# Designing a minibinder for a YbjN domain-containing protein

The target is a YbjN domain-containing protein from Actinomyces graevenitzii.

Target sequence: MSAQPQVNQERVKTWLENAGLEYTVDSAGIISVNFAVCTVVIGLQHDNFIWVRAVWKANLTCTDAALLQTYVNELNAKRFMPQLGIYGRNTDTPVLRAAVAGIIMEGMSDAQLDEFMDLAIAATEGALRELSTEHPELMGESE

Starting binder: MSEYIEELKEAEPEDIEEILLRYYREVIKSSSSEDIEQLYKILAGFAELKEDPDGFYEFLMSLN

Here is the predicted structure of the unmutated complex.
């Protein structure tokens, strides 16, 4: 099978533009896309890996993080993707993130990139949307 | 498989990418679904390395 075209930042930006998604890019080349329940961050590691990481906007305490850790472990055991993680568990501001990675060292066709990006965003944002539906108190100001 | 996880646990952050590439090359030869799934989980955590290296290594330590 022939090598596929390289995946680079320009192709990811073009995909986002074609999908109608607004994004920003920082000085390190990391792309951010804002959604209602999360911010999706997209990055490239050289020509080798691409990751899509959604940062949940919920306001978590340490107690919330501890309670959610069991659920996170269950989902990670049941599902191939996304990978959920709680970071900063012992701080005042724990964060729950969902991530999907792809291997791009052999490149991707436009169809492969389209399928990966659709899947990765749907999986990461979707998991956090599901959590937001199940835990509306963590998204709101009351409580 | 466990050899690569042990190697990752002991690696400097700058060496992680190369180890993951080697692991990927081995996994595609074996076609093991378990190894493929574990690789993709580690890769998903790799995104955290620069911002939360302790968190990434804690994740690796949770794998057996």
């Amino acid at each position: 099978m022939s090598a596929q075209p390289q995946v680079n930042q320009e192709r990811v930006k073009t995909w986002l533009e074609n999908a109608g998604l607004e994004y920003t890019v920082d000085s390190a080349g990391i792309i951010s896309v804002n959604f209602a329940v999360c911010t999706v961050v997209i990055g490239l590691q050289h020509d080798n890996f691409i990751w899509v990481r959604a940062v949940w906007k919920a306001n978590l305490t340490c107690t919330d993080a501890a309670l959610l850790q069991t659920y996170v472990n269950e989902l990670n055991a049941k599902r191939f993707m996304p990978q959920l993680g709680i970071y900063g568990r012992n701080t005042d501001t724990p964060v729950l993130r969902a991530a999907v990675a792809g291997i791009i060292m052999e490149g991707m066709s436009d169809a492969q990139l389209d399928e990966f990006m659709d899947l990765a965003i749907a999986a990461t944002e979707g998991a956090l949307r599901e959590l937001s539906t199940e835990h509306p108190e963590l998204m709101g100001e009351s409580e | 498989m466990s050899e690569y996880i042990e190697e990752l646990k002991e690696a400097e952050p700058e060496d992680i990418e190369e180890i993951l590439l080697r692991y990927y090359r081995e996994v595609i030869k074996s076609s093991s679904s378990e190894d493929i799934e574990q690789l993709y989980k580690i890769l998903a955590g790799f995104a955290e390395l620069k911002e939360d290296p302790d968190g990434f290594y804690e994740f690796l330590m949770s794998l057996n």

All structures and outcomes here are computed, not measured, and real binding may differ.

## Y40->A

What follows from alanine at binder position 40, in helix 3?

The variant comes out behind the starting design in the prediction. Y40 lies against target F80, A101 and I103, and without its ring the binder cannot be placed reliably, suggesting that this hydrophobic patch needs covering.

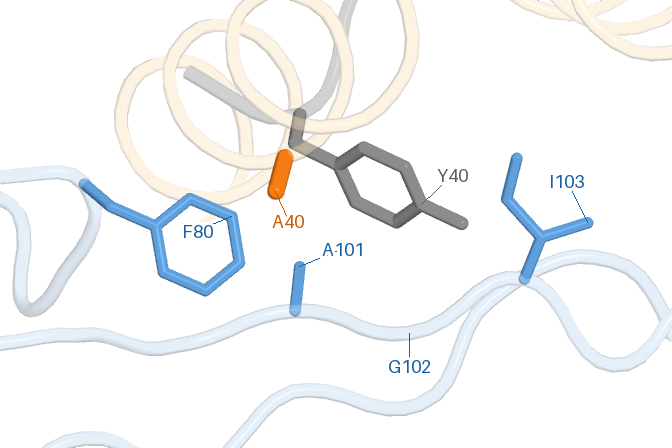
Y40->A beside target F80, A101, G102 and I103, with the old side chain gray, the new one orange and target residues blue. These views use one predicted model apiece and draw its polar contacts as dashes; some don't hold up in repeat predictions, and the text doesn't count them.

## E17->S/L21->Y/R25->Y/K41->V

How do these substitutions in helices 2 and 3 fare?

Predicted binding is far worse, and the starting design stays. E17 hydrogen-bonds to target Q45, H46 and N48, L21 meets target N48 and F49, R25 touches target M105, and K41 bonds to the target's N76 backbone. The variant's placement is uncertain, and no single substitution can be blamed.

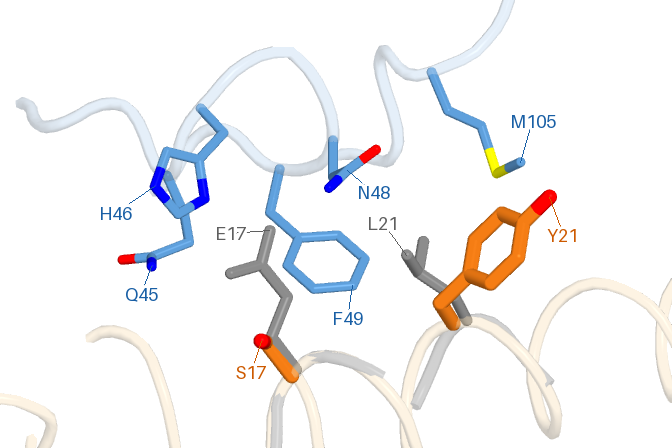
E17->S/L21->Y laid onto the earlier pose, near target Q45, H46, N48, F49 and M105.

## E37->K/F59->Y

What do a charge reversal in helix 3 and a hydroxyl in helix 4 do?

The pair comes out ahead in the prediction and becomes the running best. K37 keeps the glutamate's contact with target F80. Where F59 only grazes target Q83, Y59 rests against it and forms a hydrogen bond, a plausible but unisolated source of the gain.

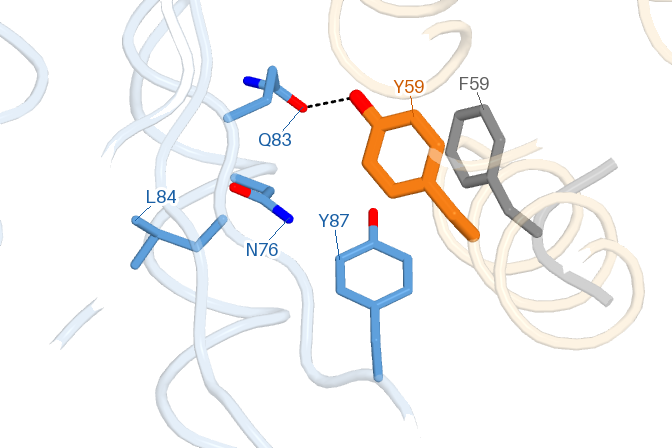
F59->Y with target N76, Q83, L84 and Y87.

## E17->D/A44->L

What if binder position 17 shrinks while 44 grows?

A much weaker binder is expected, so both are dropped. No dependable pose emerges. A44 sits against target Q83 and A99, where leucine may not fit, though shortening E17 could also contribute.

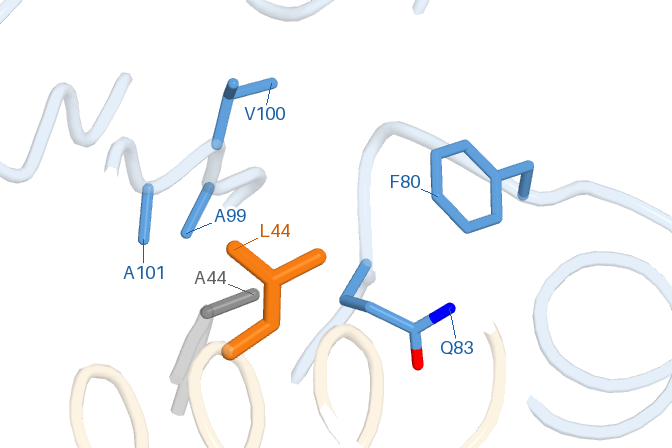
A44->L with target F80, Q83, A99, V100 and A101.

## Y40->S/E48->D

How does the binder fare with two shorter side chains in helix 3?

It is predicted to bind worse than the running best. D48 keeps the salt bridges to target R53 and R97 and adds a hydrogen bond to target Y87. S40, however, merely brushes target F80, so the missing ring is the likelier cause, as in the first round.

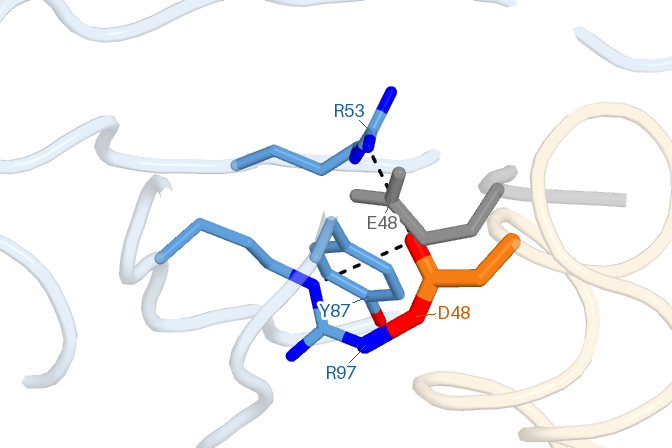
E48->D with target R53, Y87 and R97.

## K50->L

What does leucine do in the loop after helix 3?

Predicted binding improves, and L50 is carried forward. K50 has no lasting target contact, whereas leucine settles against target W51. Covering that aromatic ring apparently outweighs the backbone hydrogen bonds lost at binder A47 and D52.

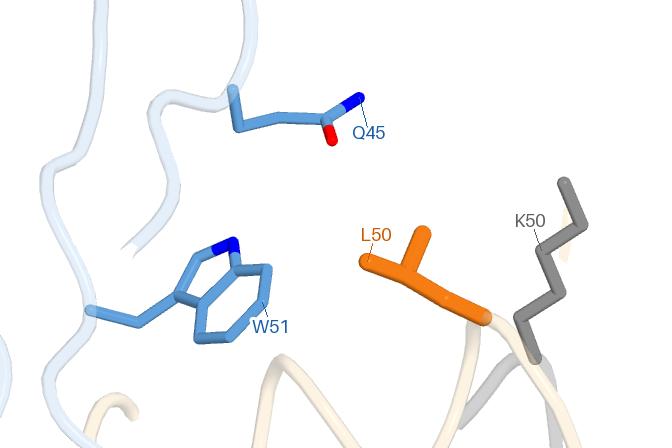
K50->L with target Q45 and W51.

## E48->N

What happens when binder position 48 becomes a neutral amide?

A stronger binder is expected, making this the running best. E48's salt bridges to target R53 and R97 disappear, but N48 hydrogen-bonds to the target's Q83 backbone and nestles against its G85, R97 and A99. A short amide seems to fit these strands better than glutamate.

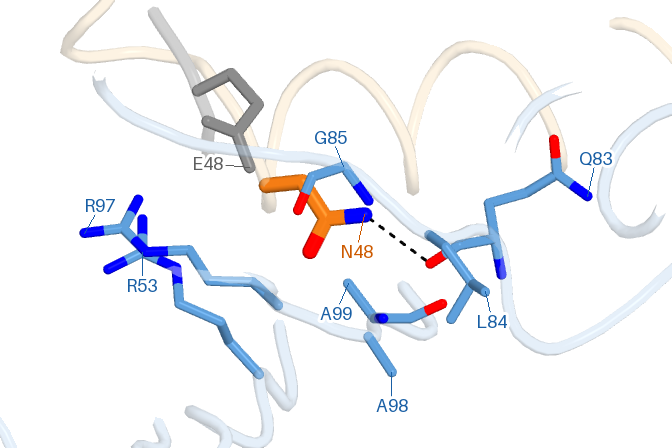
E48->N, with the old binder laid onto the new pose, near target R53, Q83, L84, G85, R97, A98 and A99.

## N48->K

And lysine at the same position?

It falls far behind in the prediction, so N48 stays. The snug asparagine contacts give way to an uncertain pose, probably because a long, positive side chain suits a site beside target R53 and R97 poorly.

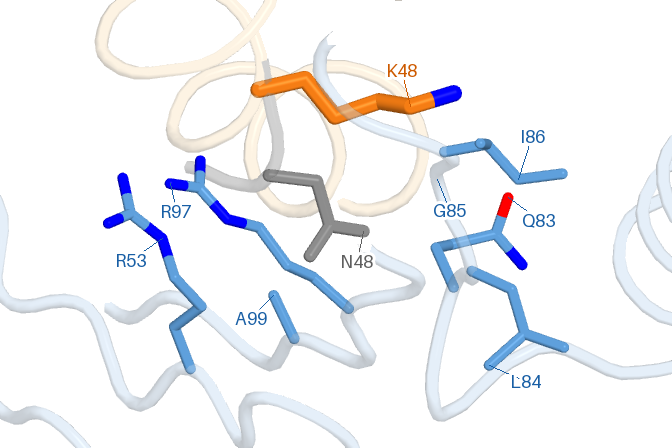
N48->K laid onto the earlier pose, near target R53, Q83, L84, G85, I86, R97 and A99.

## F46->W

What does a larger ring do at position 46 in helix 3?

The variant is predicted to bind better and is kept. F46 touches target F49, while W46 also reaches target Q45, so the broader indole probably covers more surface.

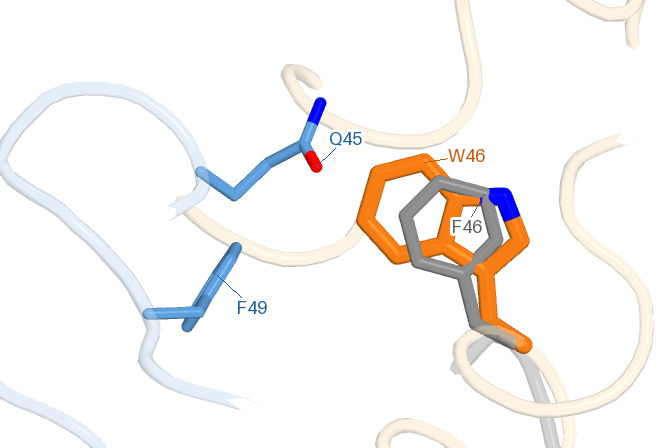
F46->W with target Q45 and F49.

## G45->K/E51->D

How do lysine in helix 3 and aspartate in the following loop fare together?

They come out behind in the prediction and are dropped. G45 skims target Q83, whereas K45 bonds to the target's L84 backbone. D51 keeps the salt bridge to target R97 but loses the one to R53. Binder A44 and N48 also shed contacts, and the cause remains unresolved.

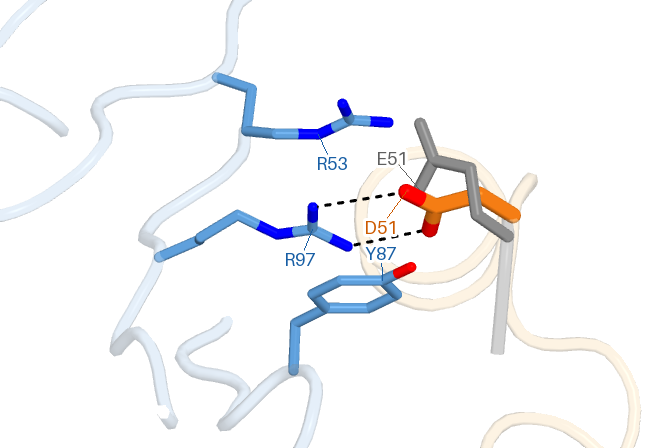
E51->D with target R53, Y87 and R97.

## S31->G/L49->N

What comes of changing a binder loop and the end of helix 3?

Predicted binding is about the same, leaving the running best in place. Neither residue at 31 engages the target. L49 grazes target I86, Y87 and R97, and N49 only R97, so little seems to be at stake.

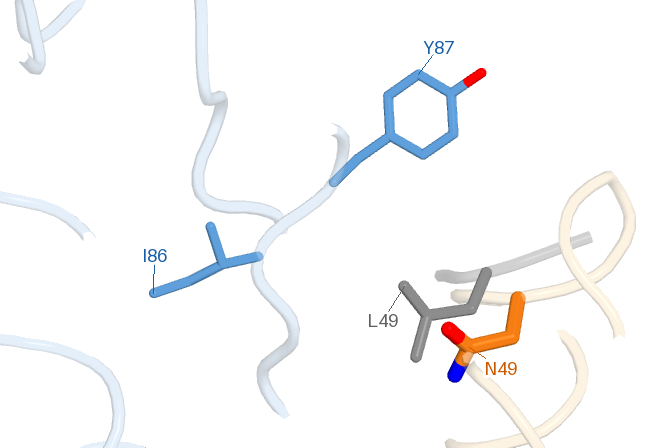
L49->N with target I86 and Y87.

## L21->V/N48->K

What happens when lysine at 48 accompanies valine in helix 2?

The pair is predicted to bind far worse and is discarded. V21 preserves leucine's contacts with target N48, F49 and M105. Binder K48 trades asparagine's hydrogen bonds for a contact with target Y87 and, given its earlier result, is the likely cause.

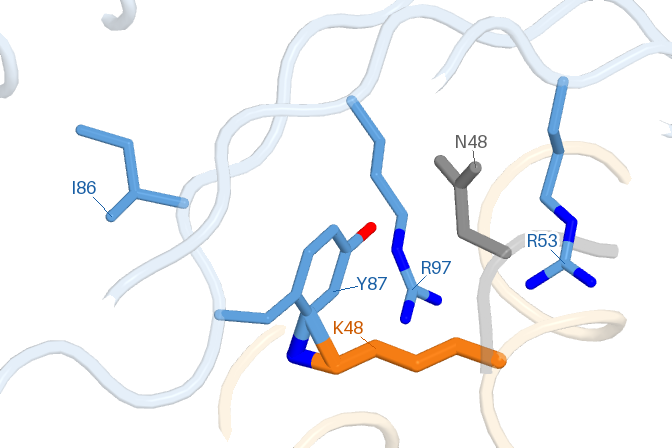
N48->K, with the old binder laid onto the new pose, near target R53, I86, Y87 and R97.

## G45->K

How does lysine at binder position 45 fare alone?

It comes out far behind in the prediction, so glycine stays. K45 again bonds to the target's L84 backbone, but binder K41 loses its bond to target N76. A side chain here may disturb how helix 3 sits.

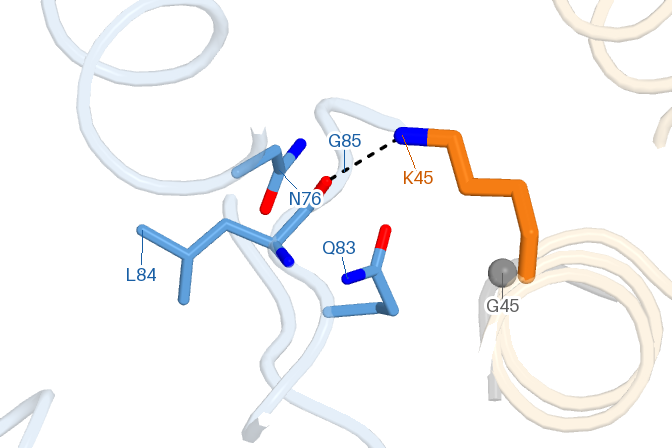
G45->K with target N76, Q83, L84 and G85.

## I28->E

What does a negative charge do at position 28 in helix 2?

The prediction is essentially level, and the substitution is not adopted. I28 has no steady partner, while E28 lies near the like charge of target E106, apparently at little cost.

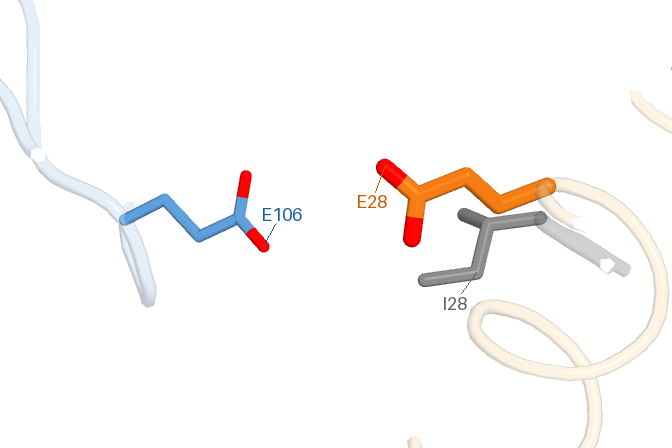
I28->E with target E106.

## E17->V/I28->E/A44->G/E51->D

What is the combined effect of these substitutions along the binder?

The design is expected to be a stronger binder, and all four are carried forward. V17 gives up hydrogen bonds to target H46 and N48 but still touches Q45, and E28 again neighbors target E106. G44 only skims target Q83, A99 and V100, while D51 retains both arginine salt bridges.

Binder W46 now reaches target W51, and binder N48 gains hydrogen bonds with target R53 and R97. Glycine may let the helix settle closer, but the credit cannot be assigned.

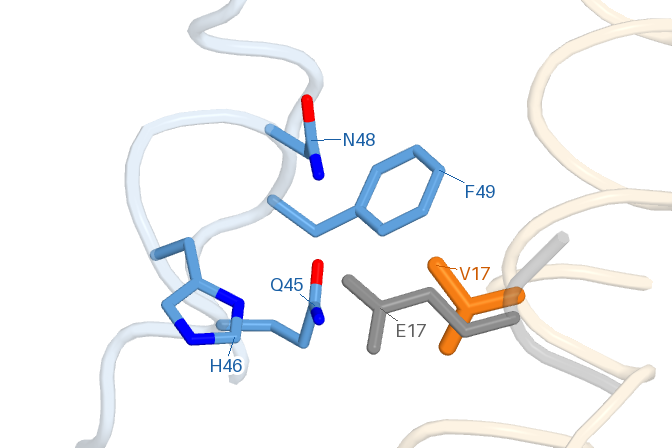
E17->V with target Q45, H46, N48 and F49.

## G45->A

What does adding a methyl group at binder position 45 do?

A much weaker binder is expected, and G45 remains. Alanine grazes target Q83 just as glycine does, yet binder A47 loses target W51, and binder N48 and D51 lose their bonds to target R53. Together with lysine's result, this suggests there is no room for a side chain.

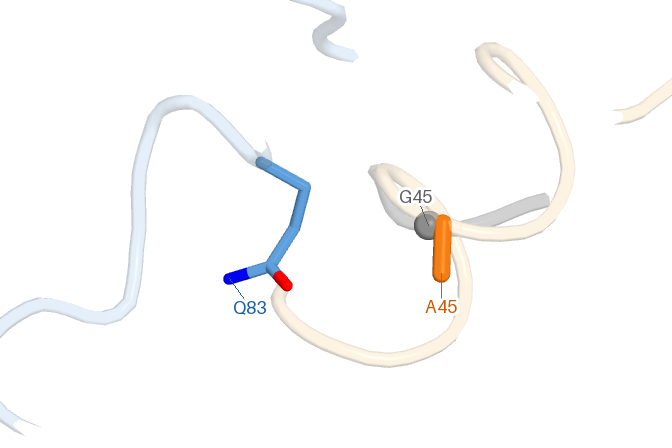
G45->A with target Q83.

## W46->Y

How does tyrosine compare at binder position 46?

It is predicted to bind worse, so W46 stays. Y46 hydrogen-bonds to target Q45 but gives up tryptophan's close fit against target Q45, F49 and W51. Ring area seems to matter more than the bond.

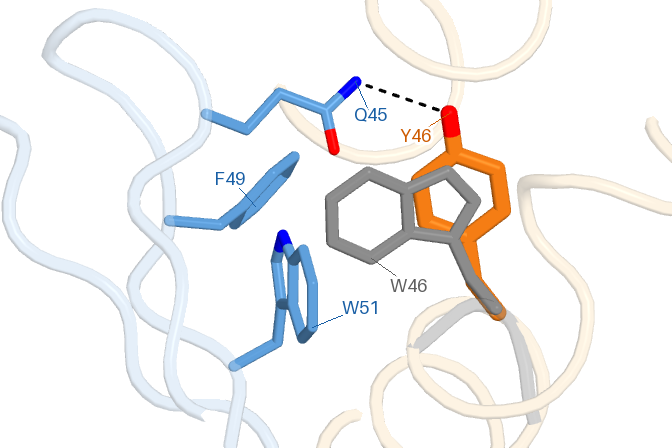
W46->Y with target Q45, F49 and W51.

## L20->I/R25->E/E28->A/N48->L

What follows from three substitutions in helix 2 plus leucine at 48?

The variant lands far behind in the prediction and is dropped. I20 keeps target F49, E25 loses a faint contact with target M105, and A28 removes the charge near target E106. L48 touches target L84, G85, R97, A98 and A99 but lacks asparagine's side-chain hydrogen bonds, a plausible though unisolated cause.

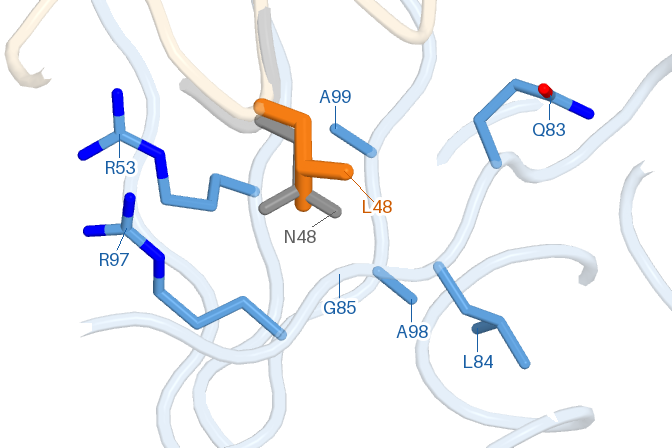
N48->L with target R53, Q83, L84, G85, R97, A98 and A99.

## The final design

The overall best, from the E17->V/I28->E/A44->G/E51->D round, also carries K37, W46, N48, L50 and Y59. It is predicted to bind far better than the start, with a confidently modelled interface.

Final binder: MSEYIEELKEAEPEDIVEILLRYYREVEKSSSSEDIKQLYKILGGWANLLDDPDGFYEYLMSLN

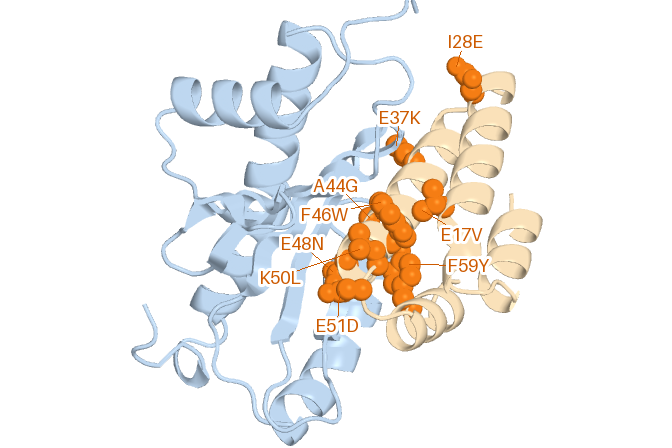
The final complex, with the target pale blue, the binder pale orange and side chains that differ from the start as orange spheres.

## What this target wants

The predictions favor an interface built on binder helix 3 and the following loop. They favor a large aromatic at 40 over target F80 and I103, tryptophan at 46 against target Q45, F49 and W51, and leucine at 50 on target W51. Binder L20, L21, Y24 and L43 extend the hydrophobic cover across target F49, I103 and M105.

Among polar contacts, they favor asparagine at 48 bonding to the target's backbone. The best design also has an acid at 51 between target R53 and R97, K41 bonded to target N76, and Y59 bonded to target Q83, though none is tested alone.

Glycine is favored at 45, and a small residue probably at 44. The predictions argue against shrinking Y40, adding a side chain at 45, or placing lysine, and possibly leucine, at 48. A new hydrogen bond does not appear to repay a poorer fit.